The starting design was a nanobody of 115 residues, modelled against a bacterial lipoprotein, or possibly one domain of it.

Target sequence: MKKLFLLLLTAFIFIGCSSDDDTIYDFIGTWSGTYEGSDKGDFNFVVASDGKLTGTMHSTVKDENYVITGNVTDTGDLTGVIGTPSDGDFHGTLTREDKKGTGGWTNSVPTPTRAGTWTGAKNKQ

Starting nanobody: QVQLQESGGGLVQAGGSLRLSCAASGSISSDYVVTWYRQAPGKQREWVATMPDAEKKYYASSVEGRFTLSRDNAKNTVYLQMNSLKPEDTAVYYCNLKQRRTSYWGQGTQVTVSS

In silico complex, binder last:
């Protein structure tokens, strides 16, 4: 009885898992983390239901804030810019399974160009 | 006013390698940030790799360990070595150069990875 019931459950799960519709839902919300490299600090951003990203980086070295804007796809690809209209880039990947994010950043206005990496995670609800 | 031309795309079997080139019409000194993007049909453009100077390199997680950026400033050319290619790497690849707030884009080169 239990073994047959488990087989039916696994077949049902398999059918459900074959859907090809990824959703932005898993990425919606607040994210925060740190960045490092030729500058360092922290950041936070919000991913809206349409995939729009807005946020702030704060340099602990320069004591400066930078606006982040961009977009996240339903597969977690993040493409963004730093500053207005665009002083640099903020790019990366958000992972659905572990709710982590990693990527790279640049700021090409100062000489020399600043750049580095960032890591972050989705904030708890 | 800098013109870019990508080359080196083509058809390759899964597991294969390609080397993309991005040739600039002018000097690409160390103050140019080089970025590769790719765009598959029906998808948004995605970040692949960035080289903000002659030494530092950053990669999207989906390509890290498989793709390698390099540059030859004497030839005004940037390279993307792509190894262990997968069907999901199929896209048009674009080179972007950015100096301060000014961006230059190439026309793209098609990469197709057959399964």
């Amino acid at each position: 009885m239990k073994k047959l019931f488990l087989l039916l459950l696994t077949a049902f799960i398999f059918i459900g898992c074959s859907s090809d519709d990824d959703t932005i839902y898993d990425f919606i919300g607040t994210w925060s983390g740190t960045y490092e490299g030729s500058d360092k600090g922290d950041f936070n951003f919000v991913v809206a239901s349409d995939g729009k990203l807005t946020g702030t980086m704060h340099s602990t070295v320069k004591d400066e804030n930078y606006v982040i804007t961009g977009n996240v796809t339903d597969t977690g690809d993040l493409t963004g810019v730093i500053g207005t209209p665009s002083d640099g880039d903020f790019h990366g990947t958000l992972t659905r399974e572990d709710k982590k994010g990693t990527g790279g950043w640049t700021n090409s206005v100062p000489t020399p160009t600043r750049a580095g990496t960032w890591t972050g995670a989705k904030n708890k609800q | 006013q800098v013109q870019l031309q990508e080359s080196g795309g083509g058809l390759v079997q899964a597991g294969g390698s390609l080397r993309l080139s991005c040739a600039a019409s002018g000097s690409i000194s160390s103050d140019y940030v080089v970025t590769w993007y790719r765009q598959a049909p029906g998808k948004q453009r995605e970040w692949v790799a960035t080289m903000p100077d002659a030494e530092k390199k950053y990669y999207a997680s989906s390509v890290e360990g498989r793709f390698t950026l390099s540059r030859d400033n004497a030839k005004n050319t940037v390279y993307l070595q792509m190894n262990s290619l997968k069907p999901e790497d199929t896209a048009v690849y674009y080179c972007n150069l950015k100096q301060r707030r000014t961006s230059y884009w190439g026309q793209g080169t098609q990469v197709t990875v057959s399964s």

Residues are numbered sequentially along each chain, without an antibody numbering scheme. All structures and changes in binding were computed, and none was confirmed by experiment.

The nanobody lay across the target's strands and adjoining loops. Its framework residues Tyr37 and Trp47 met target His91, while Pro52 and Tyr58 of CDR2 covered target Thr106 and Ala115 to Thr117. In CDR3, Lys98 hydrogen-bonded to target Ser86, Arg100 reached target Ser108 and Val109, and Arg101 formed a salt bridge with target Asp87. This was the first working design.

## Candidate 1

Lys98, the CDR3 partner of target Ser86, was mutated to Tyr. In this model, the mutation appeared to leave the binder far worse at binding the target. No reliable pose emerged. A rigid, neutral ring probably suited the neighbourhood of target Asp87 and Asp89 less than a flexible cation did.

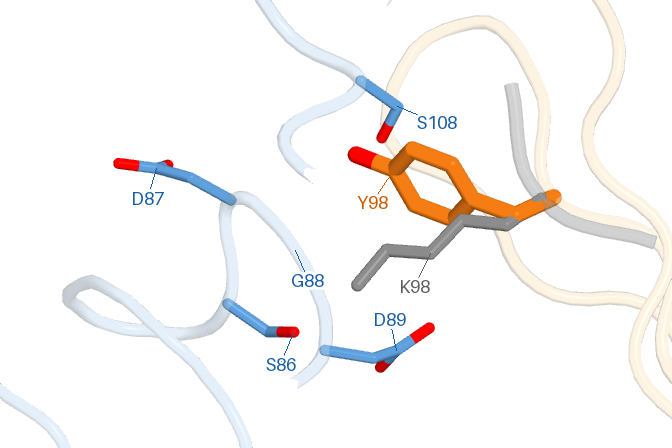
Lys98 to Tyr, laid onto the earlier pose near target Ser86, Asp89 and Ser108, with the old side chain gray, the new one orange and target residues blue. Here and below, any dashes link polar atoms that lie close in one sampled model; the text counts only contacts that most of the models share.

## Candidate 2

Lys98, with its hydrogen bond to target Ser86, was next changed to Arg. Predicted binding improved, and this became the working design. Arg98 kept that bond, lay against target Gly88 and Ser108, and formed a salt bridge with target Asp89. Its longer reach and broad guanidinium group probably let it serve both polar partners. Binder Asp31 also gained hydrogen bonds to target Thr113, while binder Arg100 left target Val109.

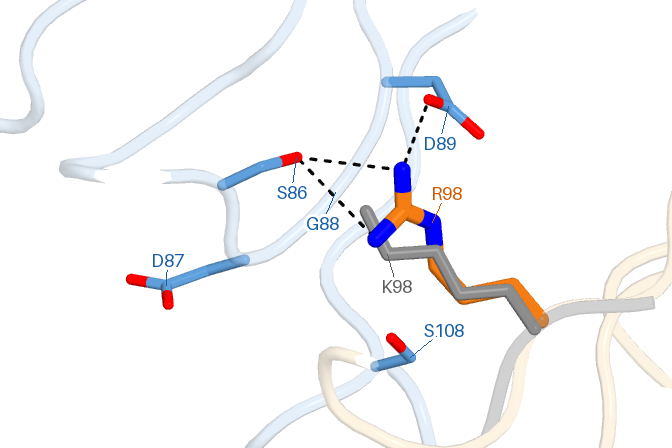
Lys98 to Arg, with target Ser86, Gly88, Asp89 and Ser108.

## Candidate 3

Tyr58 was changed to Lys and Arg100 to Tyr. The tyrosine had rested on target Gly116 and Thr117, hydrogen-bonding to the Gly116 backbone; the arginine's backbone had bonded to target Ser108. Following these mutations, the binder was predicted to bind much more weakly. Lys58 touched only target Thr117, and Tyr100 met target Val109 without the Ser108 bond. Either loss could have been responsible.

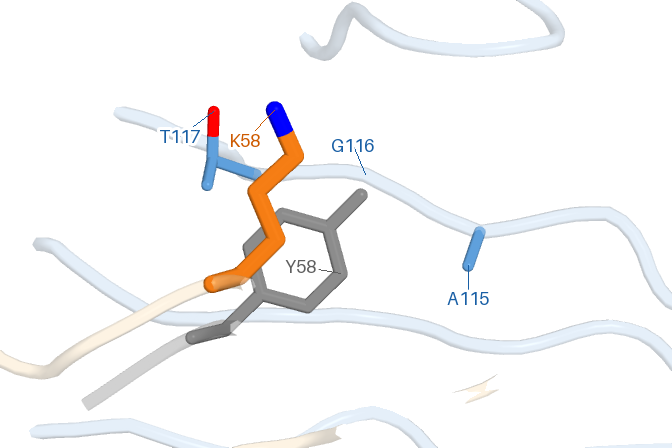
Tyr58 to Lys, with target Ala115, Gly116 and Thr117.

## Candidate 4

Val34 became Met, Lys57 became Ile and Arg98 became Gln. Only the arginine had steady target contacts, including Ser86 and Asp89. With these mutations, the modelled association deteriorated sharply, and the binder could not be placed reliably. Neutral glutamine cannot form a salt bridge, a plausible cause, although the other mutations may have disturbed the binder's own loops.

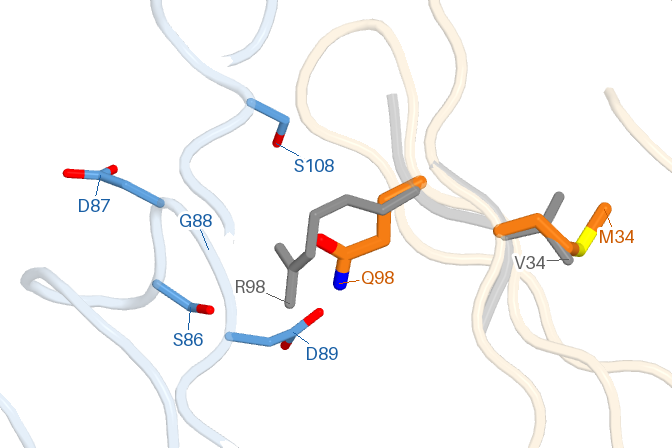
Arg98 to Gln and Val34 to Met, laid onto the earlier pose near target Ser86 and Asp89.

## Candidate 5

Asp31 in CDR1, hydrogen-bonded to the side chain and backbone of target Thr113, was changed to Asn. In the model, this left the binder no better or worse at binding, and Asp31 stayed. Asn31 preserved those bonds, added one to the backbone of target Pro110 and touched target Pro112. The loop apparently accepted a small polar partner with or without charge.

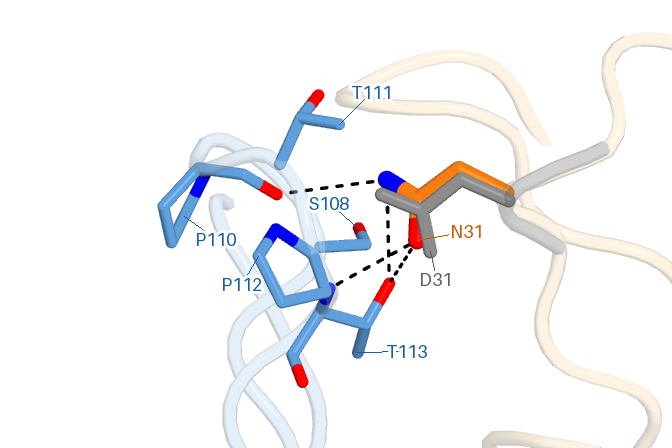
Asp31 to Asn, with target Pro110, Pro112 and Thr113.

## Candidate 6

Tyr58, the CDR2 ring over target Gly116 and Thr117, was changed to Ile. Predicted binding held steady, and the working design was unchanged. Ile58 leaned on target Gly104 instead, and binder Asp31 lost its bonds to target Thr113. The tyrosine's hydrogen bond thus seemed dispensable, perhaps because another nonpolar contact compensated.

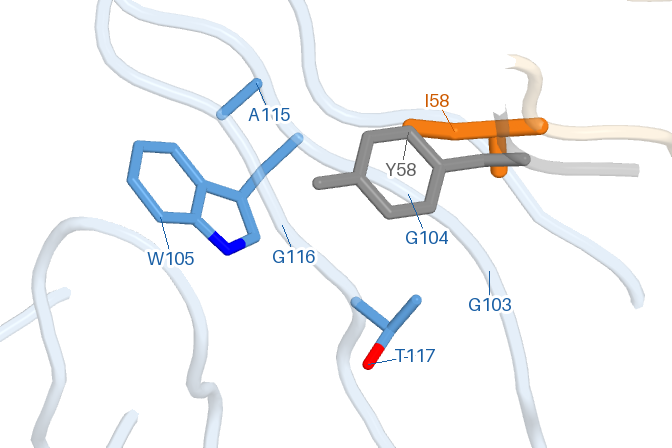
Tyr58 to Ile, with target Gly104, Gly116 and Thr117.

## Candidate 7

Pro52 in CDR2, seated against target Thr106 and Ala115, was changed to Ala. Following this mutation, the binder was expected to bind about as strongly as before, and Pro52 was retained. Alanine only grazed those residues, but binder Lys56 now reached target Ala115, possibly offsetting the loss.

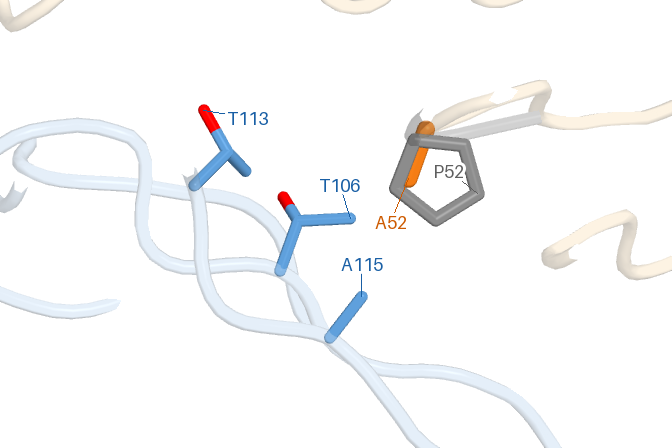
Pro52 to Ala, with target Thr106, Thr113 and Ala115.

## Candidate 8

Tyr58 became Phe, Arg100 became Gly and binder Thr102 became Gly. The first had covered target Gly116 and Thr117, the second had a backbone bond to target Ser108, and the third had no lasting contact. With these mutations, the modelled association improved, and all three entered the working design.

Phe58 covered target Gly104 as well as Gly116 and Thr117, Gly100 skimmed the Ser108 loop, and binder Arg98 added contact with target Asp87. Glycines leave a strand's backbone open to a flat ring, and a more flexible CDR3 may have settled better, but no single mutation could be credited.

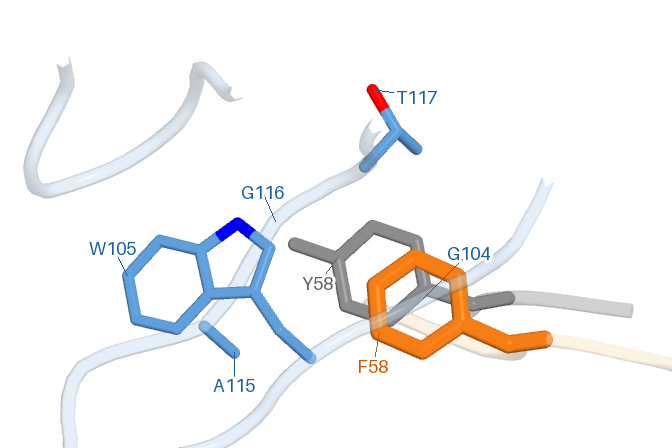
Tyr58 to Phe, with target Gly104, Gly116 and Thr117.

## Candidate 9

Val33 in CDR1, which touched target Thr113, was changed to His. In this model, the mutation left the binder much worse at binding. His33 reached target Thr106 as well as Thr113, but binder Pro52 lost target Thr106, binder Ser61 lost its bond to target Thr93, and binder Arg98 lost its bond to the target Ser86 backbone. The larger ring probably crowded its neighbours out of place.

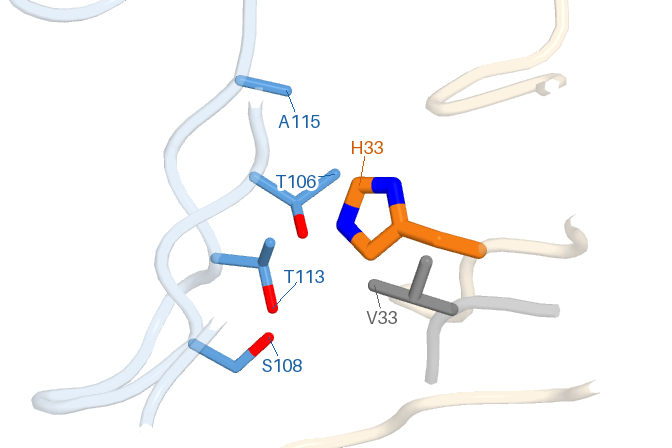
Val33 to His, with target Thr106 and Thr113.

## Candidate 10

Val33, beside target Thr113, became Ala, and Arg101, which paired with target Asp87 and touched Val109, became Lys. Predicted binding improved, and both mutations joined the working design.

Lys101 kept the arginine's partners, while Ala33 only brushed target Thr106 and Thr113. The pose shifted: binder Trp47 moved from target Gly92 onto Gly103 and Gly104, binder Gln44 met target Asp77, and binder Glu46 no longer sat near that like charge. Less bulk at position 33 may have allowed this reseating, though the mutations were made together.

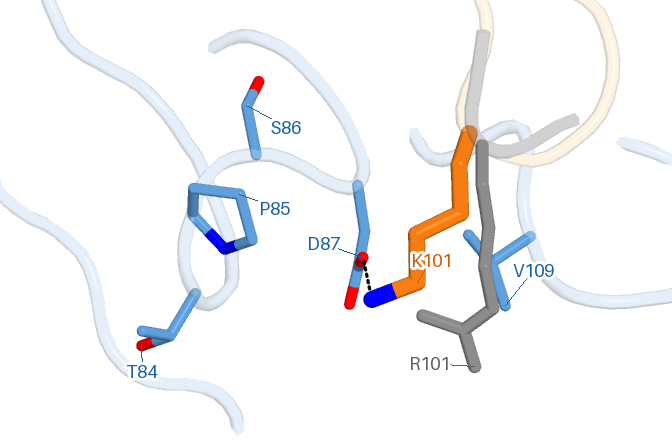
Arg101 to Lys, with target Asp87 and Val109.

## Candidate 11

Phe58 became His and Gly100 became Pro. In the shifted pose, the ring had covered target Gly37 and Ala115 to Thr117, and the glycine's backbone had hydrogen-bonded to target Ser108. Following these mutations, the binder was predicted to bind far more weakly. His58 lost target Ala115, Pro100 touched target Ser108 without bonding, and binder Trp47 left target His91. Proline lacks a backbone NH and histidine is more polar than phenylalanine, so either may have contributed.

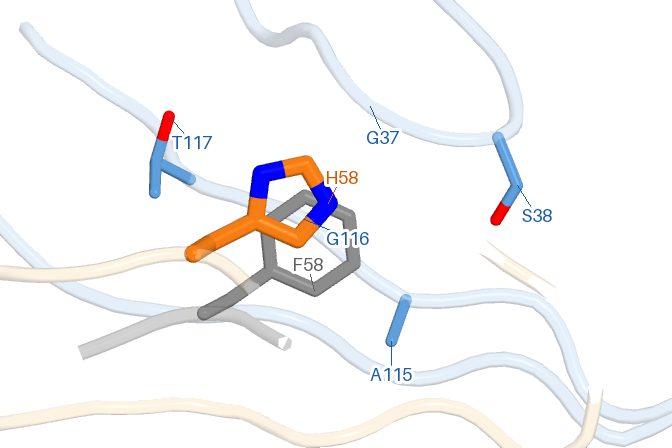
Phe58 to His, with target Gly37, Ala115, Gly116 and Thr117.

## Candidate 12

Thr50 in CDR2, in faint contact with target Thr106 and Ala115, became Ile, and Gly100, bonded to target Ser108, became Gln. With this pair, the computed association deteriorated greatly, leaving no dependable pose. Both mutations added bulk where room may have been scarce, although earlier designs had accommodated Arg100.

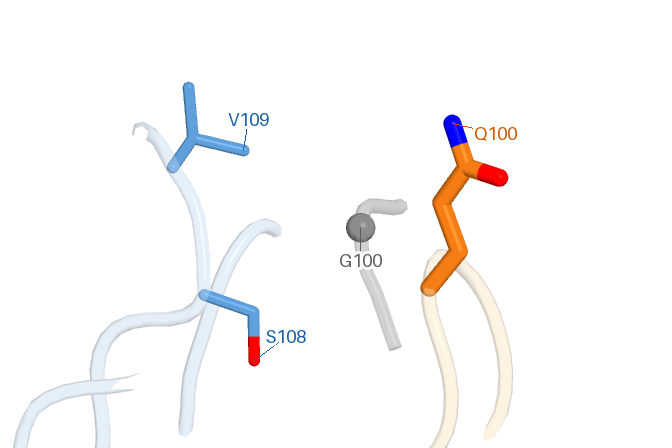
Gly100 to Gln, with target Ser108 and Val109.

## Candidate 13

Asp31, hydrogen-bonded to target Thr113, and Phe58, lying over target Gly37 and Ala115 to Thr117, both became Tyr. In the model, these mutations left the binder worse at binding. Tyr31 rested on target Thr111 and Pro112, and binder Asp53 took over bonding to Thr113. Tyr58 bonded to the backbone of target Ser38 but lost Thr117. The new hydrogen bonds apparently did not repay the rearrangement, and the contacts did not show which mutation cost more.

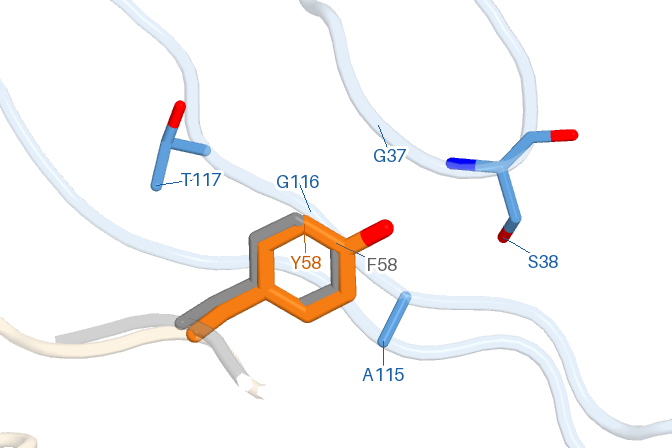
Phe58 to Tyr, with target Gly37, Ser38, Gly116 and Thr117.

## Candidate 14

Tyr32 became Asn, Arg98 became Lys and Gln99 became Thr. Tyr32 and Gln99 had only skimmed target Thr113 and Ser108, respectively, whereas Arg98 bonded to target Ser86, Gly88 and Asp89. Predicted binding fell steeply, with no trustworthy pose. Lysine had supported a pose in the starting design, so losing arginine was probably only part of the cause.

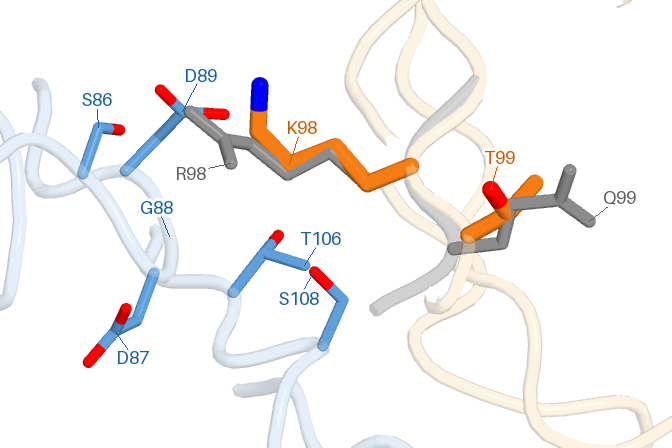
Arg98 to Lys and Gln99 to Thr, laid onto the earlier pose near target Ser86, Asp89 and Ser108.

## Candidate 15

Lys101, paired with target Asp87 and touching Val109, was returned to Arg. Following this mutation, the binder was expected to bind as strongly as before, and Lys101 stayed. Arginine kept the salt bridge but lost target Val109. Either cation seemed adequate, which pointed to Ala33 as the likelier source of the gain in candidate 10.

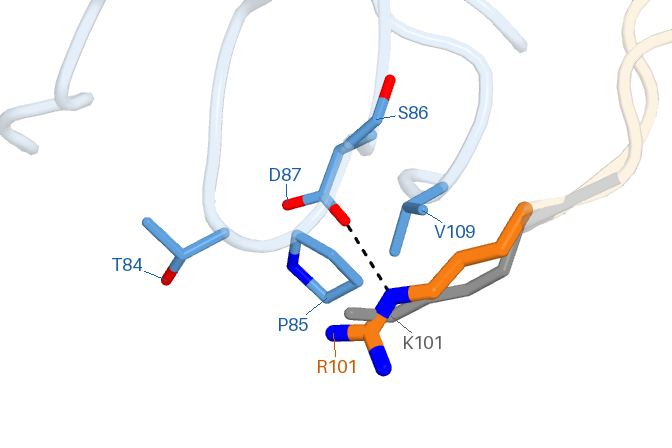
Lys101 to Arg, with target Asp87 and Val109.

## Candidate 16

Thr50 became Ser, Arg98 became Tyr and Gln99 became Arg. The threonine and glutamine had only marginal contacts, while the arginine held target Ser86, Gly88 and Asp89. With these mutations, the modelled association deteriorated severely, and no pose was convincing. Tyr98 had already been damaging alone, and a positive charge one position along apparently could not make up for it.

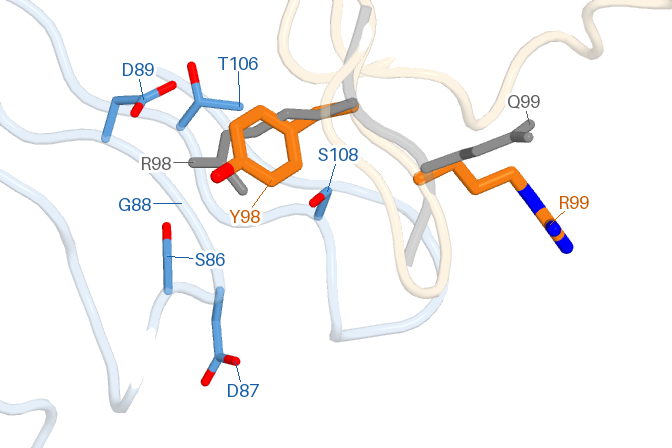
Arg98 to Tyr and Gln99 to Arg, laid onto the earlier pose near target Ser86, Asp89 and Ser108.

## Candidate 17

Tyr32, at the edge of target Thr113, became Glu; Phe58, over target Gly37 and Ala115 to Thr117, became Asn; and Arg98, paired with target Asp89, became Leu. In this model, the mutations left the binder far worse at binding, with its placement unresolved. Removing both the ring and the salt bridge probably weakened separate parts of the interface, though their shares were unknown.

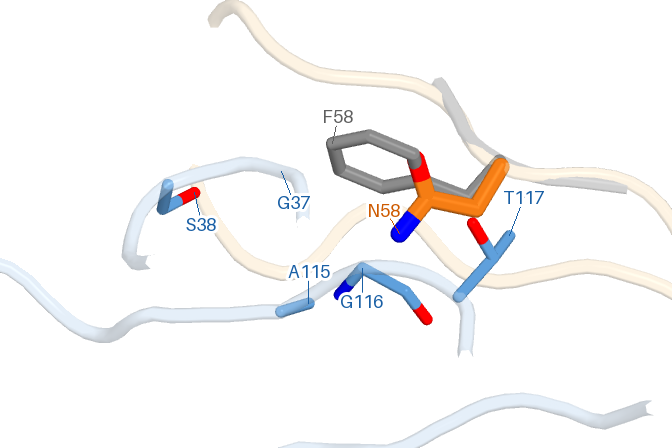
Phe58 to Asn, laid onto the earlier pose near target Gly37, Gly116 and Thr117.

## The final design and its target

Candidate 10 was the best overall, with a confidently modelled interface and far better predicted binding than the start. It carried Val33 to Ala, Tyr58 to Phe, Lys98 to Arg, Arg100 to Gly, Arg101 to Lys and Thr102 to Gly.

Final nanobody: QVQLQESGGGLVQAGGSLRLSCAASGSISSDYAVTWYRQAPGKQREWVATMPDAEKKFYASSVEGRFTLSRDNAKNTVYLQMNSLKPEDTAVYYCNLRQGKGSYWGQGTQVTVSS

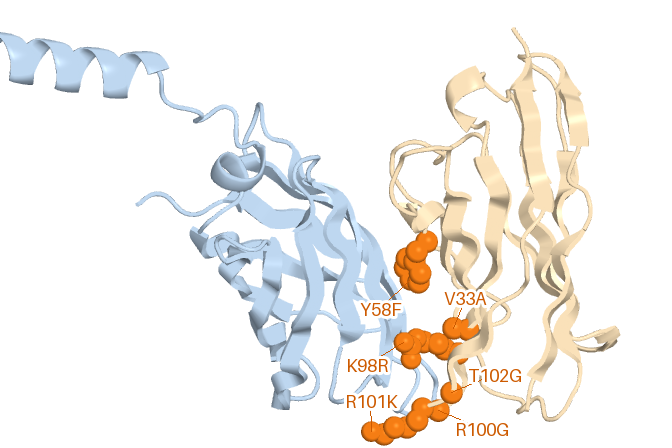
The final complex, with the target pale blue, the binder pale orange and side chains that differ from the start as orange spheres.

The predictions most clearly favored Arg at binder position 98, spanning target Ser86, Gly88 and Asp89, alongside Lys or Arg at 101 for target Asp87. They favored a largely nonpolar side chain at 58 over the target's glycine-rich strands, with Phe in the best design. Small residues were preferred at 33 and, less certainly, at 100, whose backbone bonded to target Ser108. Asp or Asn at 31 suited target Thr113, and binder Pro52 was replaceable by Ala. Framework Tyr37 and Trp47 held target His91 but were never varied.

The predictions disfavored a ring at 33 and an uncharged residue at 98. Lys, His or Asn at 58 and Tyr, Pro or Gln at 100 also appeared only in much poorer candidates, although always together with other mutations.